# Mutating an antibody against a fructose phosphotransferase

The target is protein-N(pi)-phosphohistidine--D-fructose phosphotransferase, part of a bacterial sugar uptake system, and the sequence here may be just one domain of it. The site spans helices and neighboring loops, with a hydrophobic patch beside several lysines.

Target sequence: MNIVGVTACTVGIAHTYIAQKKIETAAKKAGHNVKIETQGTIGIENPLTADEIAAADIVLLAADVKVTGEERFAGKKVVKVATETAVKSPNKLIEKLSEIVNS

Starting antibody Fv: VH: QVQLVQSGAEVKKPGASVKVSCKASGYTFTSYDIEWVRQAPRQGLEWMGEINPDNGITRLNQKFKDRVTMTRDTSTSTVYMELSSLRSEDTAVYYCARLDRSLAFDYWGQGTLVTVSS VL: DIVMTQTPLSLSVTPGQPASISCRSSQSLDEDGGATLLYWYLHKPGQPPQLLIYEVSNRASGVPDRFSGSGSGTDFTLKISRVEAEDVGVYYCMQVDYDPITFGGGTKVEIK

The predicted pose of the binder on its target:
Amino acid sequence: MNIVGVTACTVGIAHTYIAQKKIETAAKKAGHNVKIETQGTIGIENPLTADEIAAADIVLLAADVKVTGEERFAGKKVVKVATETAVKSPNKLIEKLSEIVNS
Amino acid sequence: QVQLVQSGAEVKKPGASVKVSCKASGYTFTSYDIEWVRQAPRQGLEWMGEINPDNGITRLNQKFKDRVTMTRDTSTSTVYMELSSLRSEDTAVYYCARLDRSLAFDYWGQGTLVTVSS
Amino acid sequence: DIVMTQTPLSLSVTPGQPASISCRSSQSLDEDGGATLLYWYLHKPGQPPQLLIYEVSNRASGVPDRFSGSGSGTDFTLKISRVEAEDVGVYYCMQVDYDPITFGGGTKVEIK
Repeated sequence: MNIVGVTACTVGIAHTYIAQKKIETAAKKAGHNVKIETQGTIGIENPLTADEIAAADIVLLAADVKVTGEERFAGKKVVKVATETAVKSPNKLIEKLSEIVNS
Repeated sequence: QVQLVQSGAEVKKPGASVKVSCKASGYTFTSYDIEWVRQAPRQGLEWMGEINPDNGITRLNQKFKDRVTMTRDTSTSTVYMELSSLRSEDTAVYYCARLDRSLAFDYWGQGTLVTVSS
Repeated sequence: DIVMTQTPLSLSVTPGQPASISCRSSQSLDEDGGATLLYWYLHKPGQPPQLLIYEVSNRASGVPDRFSGSGSGTDFTLKISRVEAEDVGVYYCMQVDYDPITFGGGTKVEIK
């Protein structure tokens, strides 16, 4: 499946990028396409394009703060979790996304 | 040109505190976390914790949690690490380092020798 | 805490010859949610540590291509294809996958 997502955290740059790396690694190991935008103090990095969002089967928001541009995901299946869920249990998180898409 | 300049060497007695400064230049101070790492004589590197200079939030190695305070001053682009209740085993060179987007410590300060002796 | 074990502890190399440094983690860096966040630093005499390799195998800016990193799971390797005099120092691996961040014990490289 095609996964797009956003990570955004209050702890700092490290936690936002750790969450991104963990989600990407878990999704790729499970055979999915994945792109994760980060929103931190340096602004938005690795931004999701409109075409990528349109092609996505599911949207993952791993965020502890309000996600900028959340309206882009209107009409998509959206799962919101805390960033610690992505850091601590990324494989279970990806399995859950697969269950939601396949239900 | 990214640069981290630390305060000078210090000699302390057991039970005292030390506060080491790390002044950043050549980049946007609030956009990169600062890490603190120490190296005791004939020992390897030990991570002490990190500070987000934008909001002051820290993440500390539990080993030091009760004795370490990290702060910053955005007006001077400076972070501080204070270690209290010093022991002889705290004798080390203390480094600050910048965390980059790849989660690497890409630039390091020159180090600050702290000597704890009776 | 994840223990990072480096071997050998020291290494004496004839200039121009290859060198290989091993780093083993006490827990897999790519299972149970690991993203294989493994790094290599060189601590030259009289200088602060410098970044060589990020995320297992990527050379940092300005690092010569004689340095290469590889590995997965618990076993990681830094290779120097031709050791030069400026490569003298102590090499450290570092993992970021699990708190606290931990370093290997170091491998001293010397020229003989």

Numbering is sequential along each chain, and antibody residues are marked heavy or light. All structures and outcomes here are computed, so experiments might tell a different story.

At the start, heavy D33, N52 and N55 hydrogen-bond to the target backbone between T10 and A14. Heavy L103 covers target A14, Y17, I18 and K21, while the light chain meets target K21, K22 and K29. Each design is made from the best one so far, called the parent.

## Heavy N55->S, R59->K and R101->L

Here's what these mutations do to the binder: they sharply lower predicted affinity. In the parent, heavy N55 bonds to the target T10 backbone, heavy R59 grazes target A14, and heavy R101 lies against target Y17 and I42 while pairing with E45. Leucine cannot keep that salt bridge, which may matter, but the design has no reliable pose to check. The parent stays.

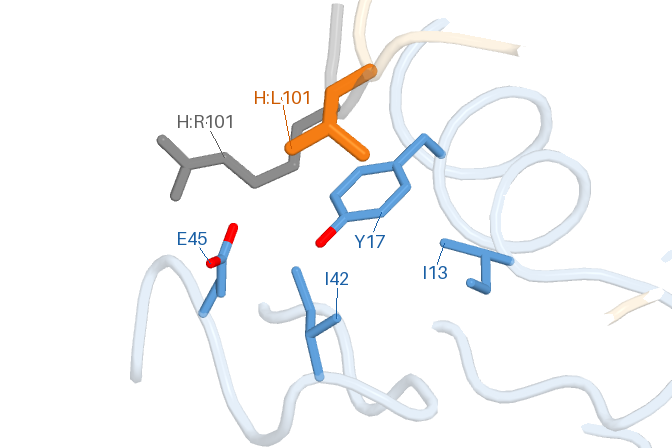
Heavy R101->L near target Y17, I42 and E45, with the old side chain gray, the new one orange and target residues blue. These views use one predicted model apiece and draw its polar contacts as dashes; only those that persist from model to model count as bonds in the text.

## Light G33->D and G34->S

Two CDR-L1 glycines gain side chains, and the predicted outcome for binding is a steep decline. The parent's light G33 backbone bonds to target K22, and light G34 skims target K22, T25 and K29. No dependable pose emerges. Glycine allows turns that other residues resist, so the loop may be distorted. Both glycines stay.

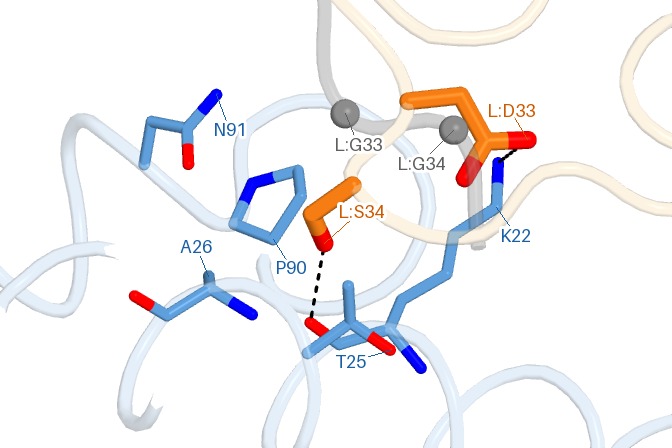
Light G33->D and G34->S near target K22, T25, P90 and N91.

## Heavy S102->E and light Y98->W

If this pair is tested, it should come out ahead of the parent. Heavy S102 has no lasting target contact, whereas glutamate forms a salt bridge with target K21. Light Y98 only brushes target K22, and the larger tryptophan also brushes V87 and K88. Packing on target T10, V11 and I18 grows elsewhere. Charge pairing is a plausible explanation, though either mutation could be responsible. This becomes the parent.

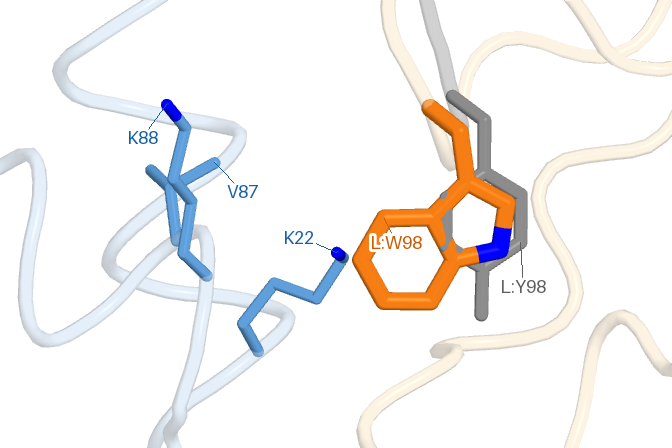
Light Y98->W near target K22, V87 and K88.

## Heavy D54->E, light G34->S and W98->Y

These mutations greatly lower predicted affinity. They lengthen the acid resting on target T41, replace a glycine near target T25, and shrink the ring beside target K88. The design cannot be placed reliably, leaving the cause open, although light G34->S has now appeared in two large losses. None is kept.

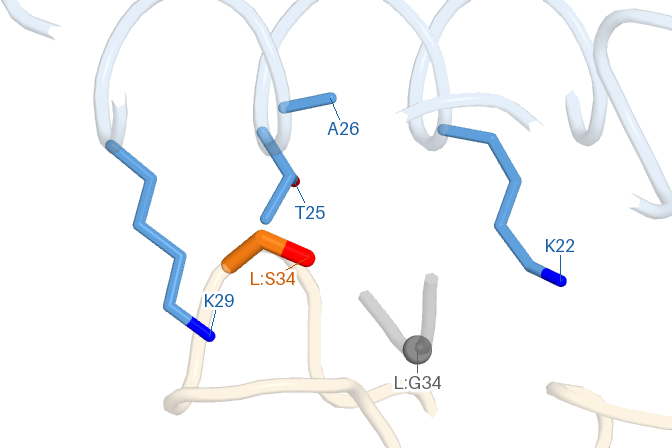
Light G34->S, laid onto the parent's pose, near target K22, T25 and K29.

## Heavy I57->V and R59->F, light L37->Y

With these changes, the computed outcome is a large decline in binding. In the parent, heavy I57 sits against target T10 and V11, heavy R59 against target V11, and light L37 against target K21. Valine may fall short, or the new rings may crowd the interface, but there is no trustworthy pose to tell us. The parent is unchanged.

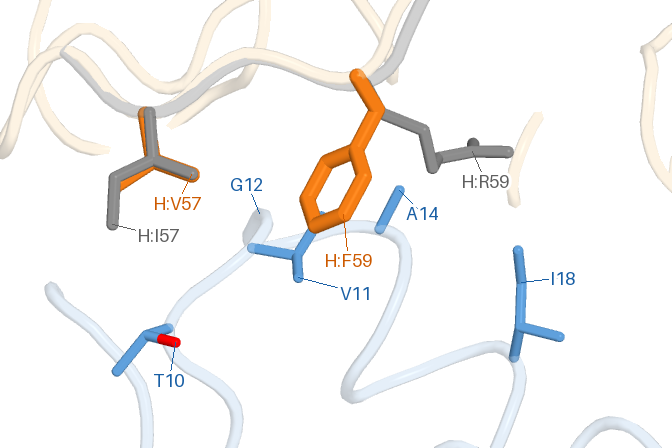
Heavy I57->V and R59->F, laid onto the parent's pose, near target T10, V11 and A14.

## Heavy L103->G and light E31->K

This design is expected to fall behind the parent. Glycine gives up heavy L103's spread across target A14, Y17, I18 and K21, keeping only a faint touch on I18. Light 31 trades a glancing contact with target K29 for one with K88. Light D32 gains packing on target S89 and P90, but light D30 loses its bond to target K29. Lost hydrophobic contact or added positive charge near lysines could explain the drop. The pair is set aside.

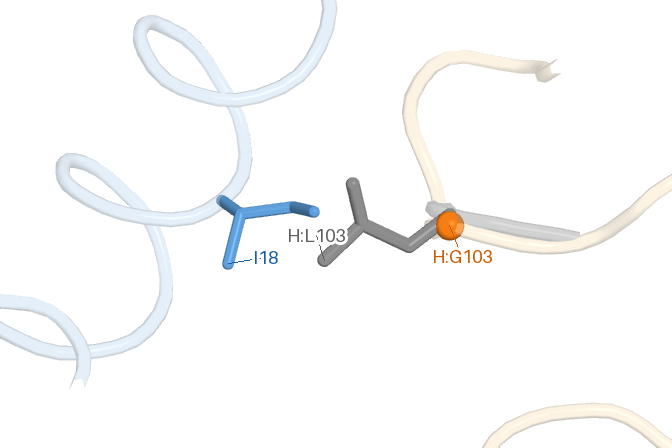
Heavy L103->G near target I18, with the parent laid onto the new pose.

## Heavy T30->Y and L99->M, light D97->S

Here's what this trio does: it cuts modelled affinity sharply. Heavy 30 goes from grazing target T41 to packing against I42, and heavy M99 meets target A14 just as leucine does. Light 97, however, loses its backbone hydrogen bond to target K22, and CDR-H3 loses packing on target Y17 and I42. Those losses may outweigh the tyrosine's new contact. The parent stays.

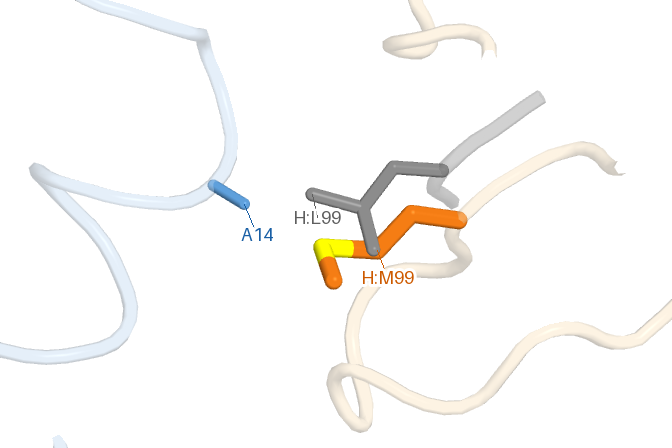
Heavy L99->M beside target A14.

## Heavy N55->T and light E31->K

One change is made to each chain, and predicted binding declines. Heavy N55's hydrogen bond to the target T10 backbone gives way to loose contact with T10 and V11, probably because threonine lacks the amide's reach. Light 31 loses its slight touch on target K29, and neighboring light D30 loses its bond to that lysine. Either mutation could contribute, and neither carries forward.

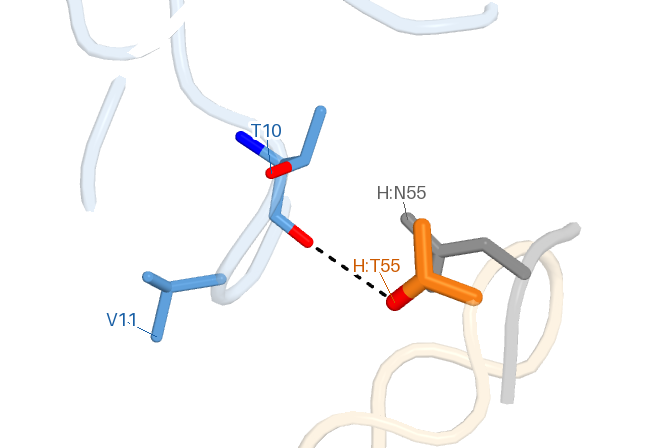
Heavy N55->T beside target T10 and V11.

## Heavy T30->S and R101->H, light D97->N

If tested, this design should land far behind the parent. Heavy T30 hardly meets target T41 in the parent, but heavy R101 engages target Y17, I42 and E45, and the light D97 backbone bonds to target K22. Histidine is shorter than arginine and mostly neutral, so it may lose the salt bridge, although the pose is too uncertain to say. The design is dropped.

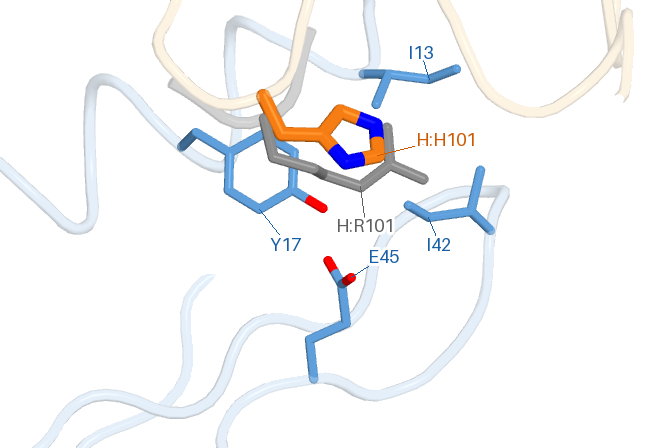
Heavy R101->H near target Y17, I42 and E45.

## Heavy R59->K and light D97->F

These two mutations lower predicted affinity by a wide margin. Lysine replaces an arginine resting on target V11, and a bulky hydrophobic ring replaces an acid whose backbone bonds to target K22. Phenylalanine may be a poorer neighbor for that lysine, but no clear pose supports the guess. The parent stands.

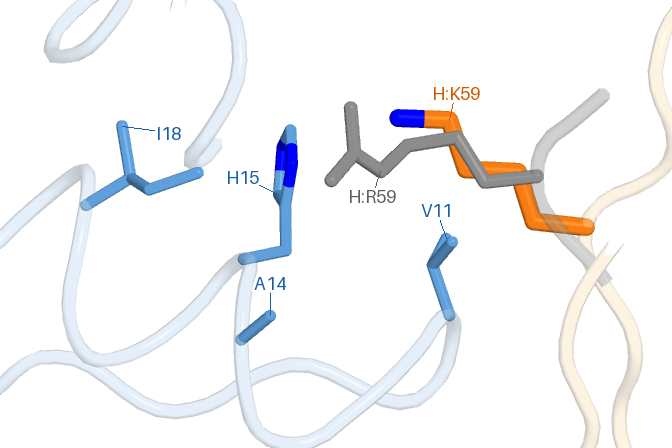
Heavy R59->K near target V11, A14, H15 and I18.

## Heavy D54->N and L103->G, light A35->M

Three changes are made, and the predicted outcome for binding is an improvement. Heavy N54 keeps aspartate's contact with target T41. Light M35 keeps alanine's packing on target K21 and K22 and adds a backbone hydrogen bond to K22. Heavy G103 again gives up leucine's broad contact, and the pose shifts, with heavy N52 meeting target I13 and light D32 meeting target S89 and P90.

Those last contacts also appear in the earlier, losing design with heavy L103->G. Glycine may therefore permit a different fit whose value depends on the accompanying mutations. This is the new parent.

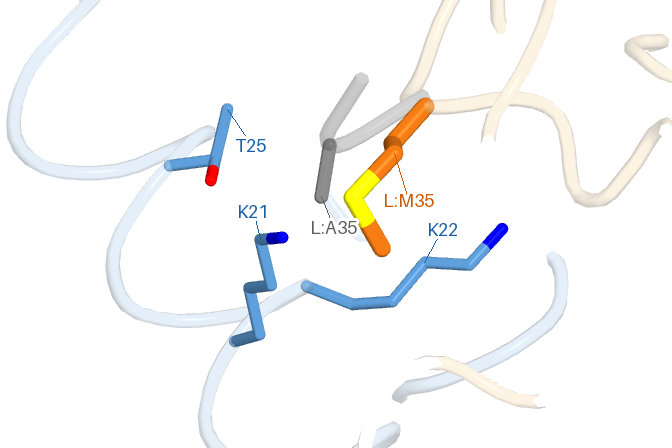
Light A35->M near target K21, K22 and T25.

## Heavy G103->L, light M35->A and W98->Y

These reversions should come out far behind the parent. Heavy L103 regains its hydrophobic patch, but light A35 loses the bond to target K22 and the packing on K21, and light Y98 loses the packing that tryptophan now makes on target K88. The pose shifts, and heavy N52 loses hydrogen bonds to target T10 and T41. Refilling the patch apparently cannot make up for all this, and the parent stays.

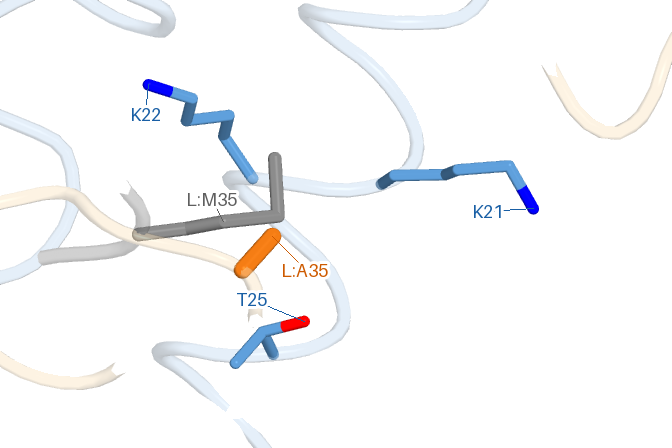
Light M35->A near target K21, K22 and T25.

## Light E31->K, M35->A and L37->F

Here's what these mutations do: they lower computed affinity. Light A35 keeps the backbone bond to target K22 but loses methionine's packing along K21 and K22. Light F37 adds target K21 to leucine's contacts with I18 and K22, and heavy E102 regains a salt bridge to target K21 that the parent lacks. Light 31, previously out of contact, now brings a positive charge near target K88. That charge or the missing methionine may cancel the gains. Nothing carries forward.

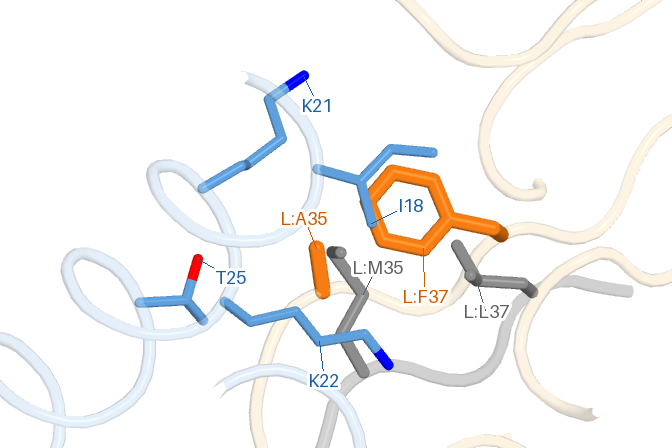
Light M35->A and L37->F near target I18, K21 and K22.

## Heavy S31->N, D100->S and F105->L

The heavy chain takes three changes, and predicted binding improves. Heavy S31 only skims target I13 and I42, while the longer asparagine settles against I42. Heavy 100 still just grazes target A14, and heavy 105 has no stable target contact before or after. Elsewhere, the light G33 backbone gains a bond to target K29. The new packing may help, but so might indirect effects on CDR-H3 shape. All three mutations join the parent.

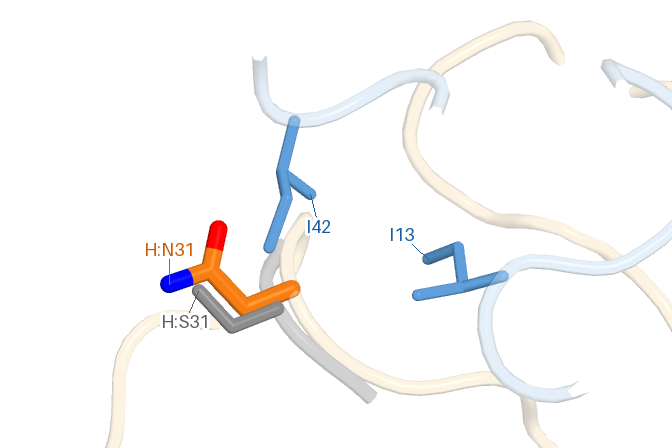
Heavy S31->N beside target I13 and I42.

## Light G33->R and D97->S

If this pair is tested, it should trail the parent. Light G33 makes backbone bonds to target K29 and N91, whereas arginine keeps only the first and puts its positive charge close to K29. Light D97, which by now forms a salt bridge with target K22, becomes a serine that merely brushes K88. Both changes plausibly worsen the charge match, and neither is kept.

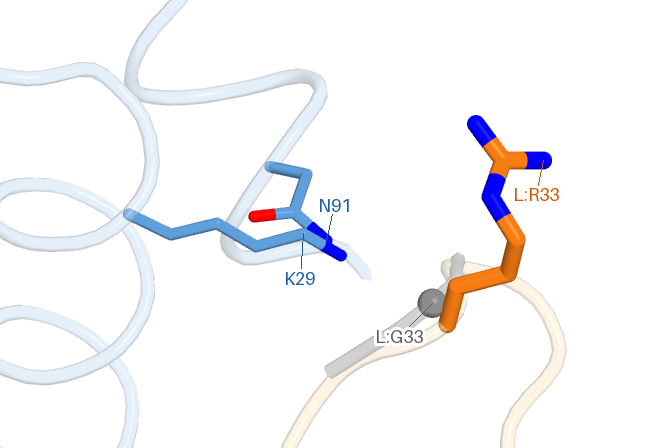
Light G33->R beside target K29 and N91.

## Heavy N54->K, light M35->A and W98->Y

This combination lowers predicted affinity. Heavy K54 still rests on target T41, but light A35 gives up packing on target K21 and K22, and light Y98 no longer holds target K88. Lysines have long hydrocarbon stems, and the smaller replacements probably cover them less well. The parent remains.

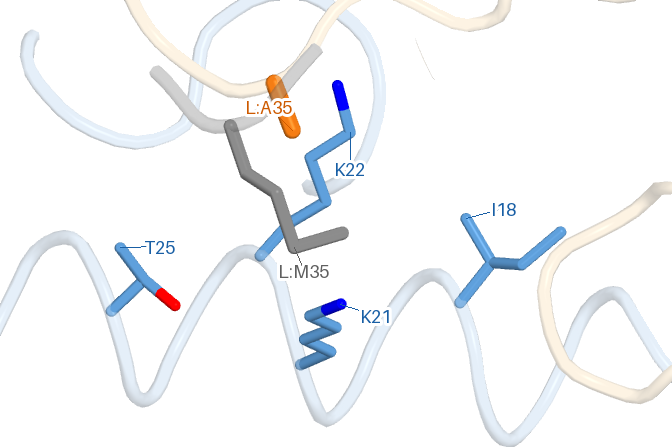
Light M35->A near target I18, K21, K22 and T25.

## Heavy N54->D, light M35->A and L37->F

With these changes, the modelled outcome is a large decline in binding. Heavy 54 stays on target T41, light A35 retains target K21 but loses K22, and light F37 again adds contact with target K21. The pose shifts, bringing light W98 against target H15, T83 and E84, while heavy N52 loses its bond to target T41 and light D32 leaves target S89 and P90. The new fit seems a poor trade, and the parent stays.

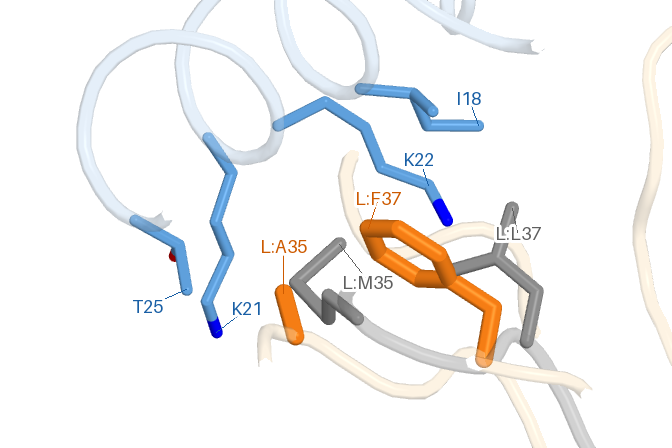
Light L37->F and M35->A near target I18, K21 and K22.

## What this target wants from a binder

The best design carries heavy S31->N, D54->N, D100->S, S102->E, L103->G and F105->L, plus light A35->M and Y98->W. It is predicted to bind far better than the start, with a confidently modelled interface.

Final sequence: VH: QVQLVQSGAEVKKPGASVKVSCKASGYTFTNYDIEWVRQAPRQGLEWMGEINPNNGITRLNQKFKDRVTMTRDTSTSTVYMELSSLRSEDTAVYYCARLSREGALDYWGQGTLVTVSS VL: DIVMTQTPLSLSVTPGQPASISCRSSQSLDEDGGMTLLYWYLHKPGQPPQLLIYEVSNRASGVPDRFSGSGSGTDFTLKISRVEAEDVGVYYCMQVDWDPITFGGGTKVEIK

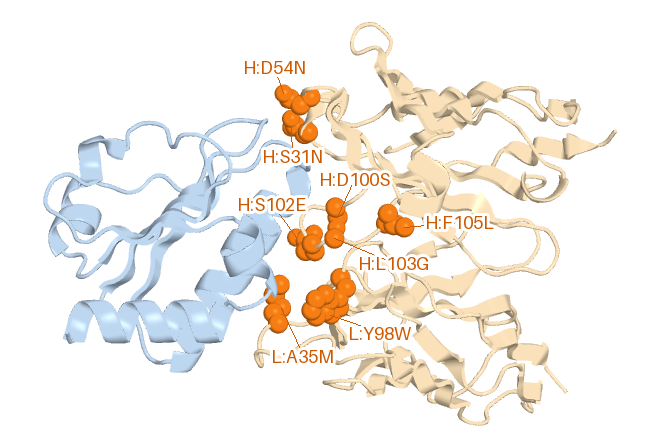
The whole final complex, with the target pale blue, the binder pale orange and side chains that differ from the start as orange spheres.

Because the mutations come in groups, preferences at single positions are inferences. On the heavy chain, the predictions favor short polar side chains at D33, N52 and N55 to bond with the target backbone from T10 to A14, flanked by hydrophobic heavy I57 and L99. Heavy N31 and N54 rest on target I42 and T41, and heavy R101 supplies both length for target Y17 and charge for E45.

On the light chain, they favor meeting lysines with both acids and bulk. Light E55 and D97 pair with target K21 and K22, light M35 lies along those same lysines, light L37 covers target I18 and K22, and light W98 covers target K88. Light D32 and G33 add hydrogen bonds around target N91.

The predictions disfavor every design that replaces heavy N55, heavy R101 or light D97, shrinks light M35 or W98, or puts an aromatic ring at light 37. They also favor keeping the glycines at light 33 and 34, and adding no positive charge to that loop where it faces the target's lysines.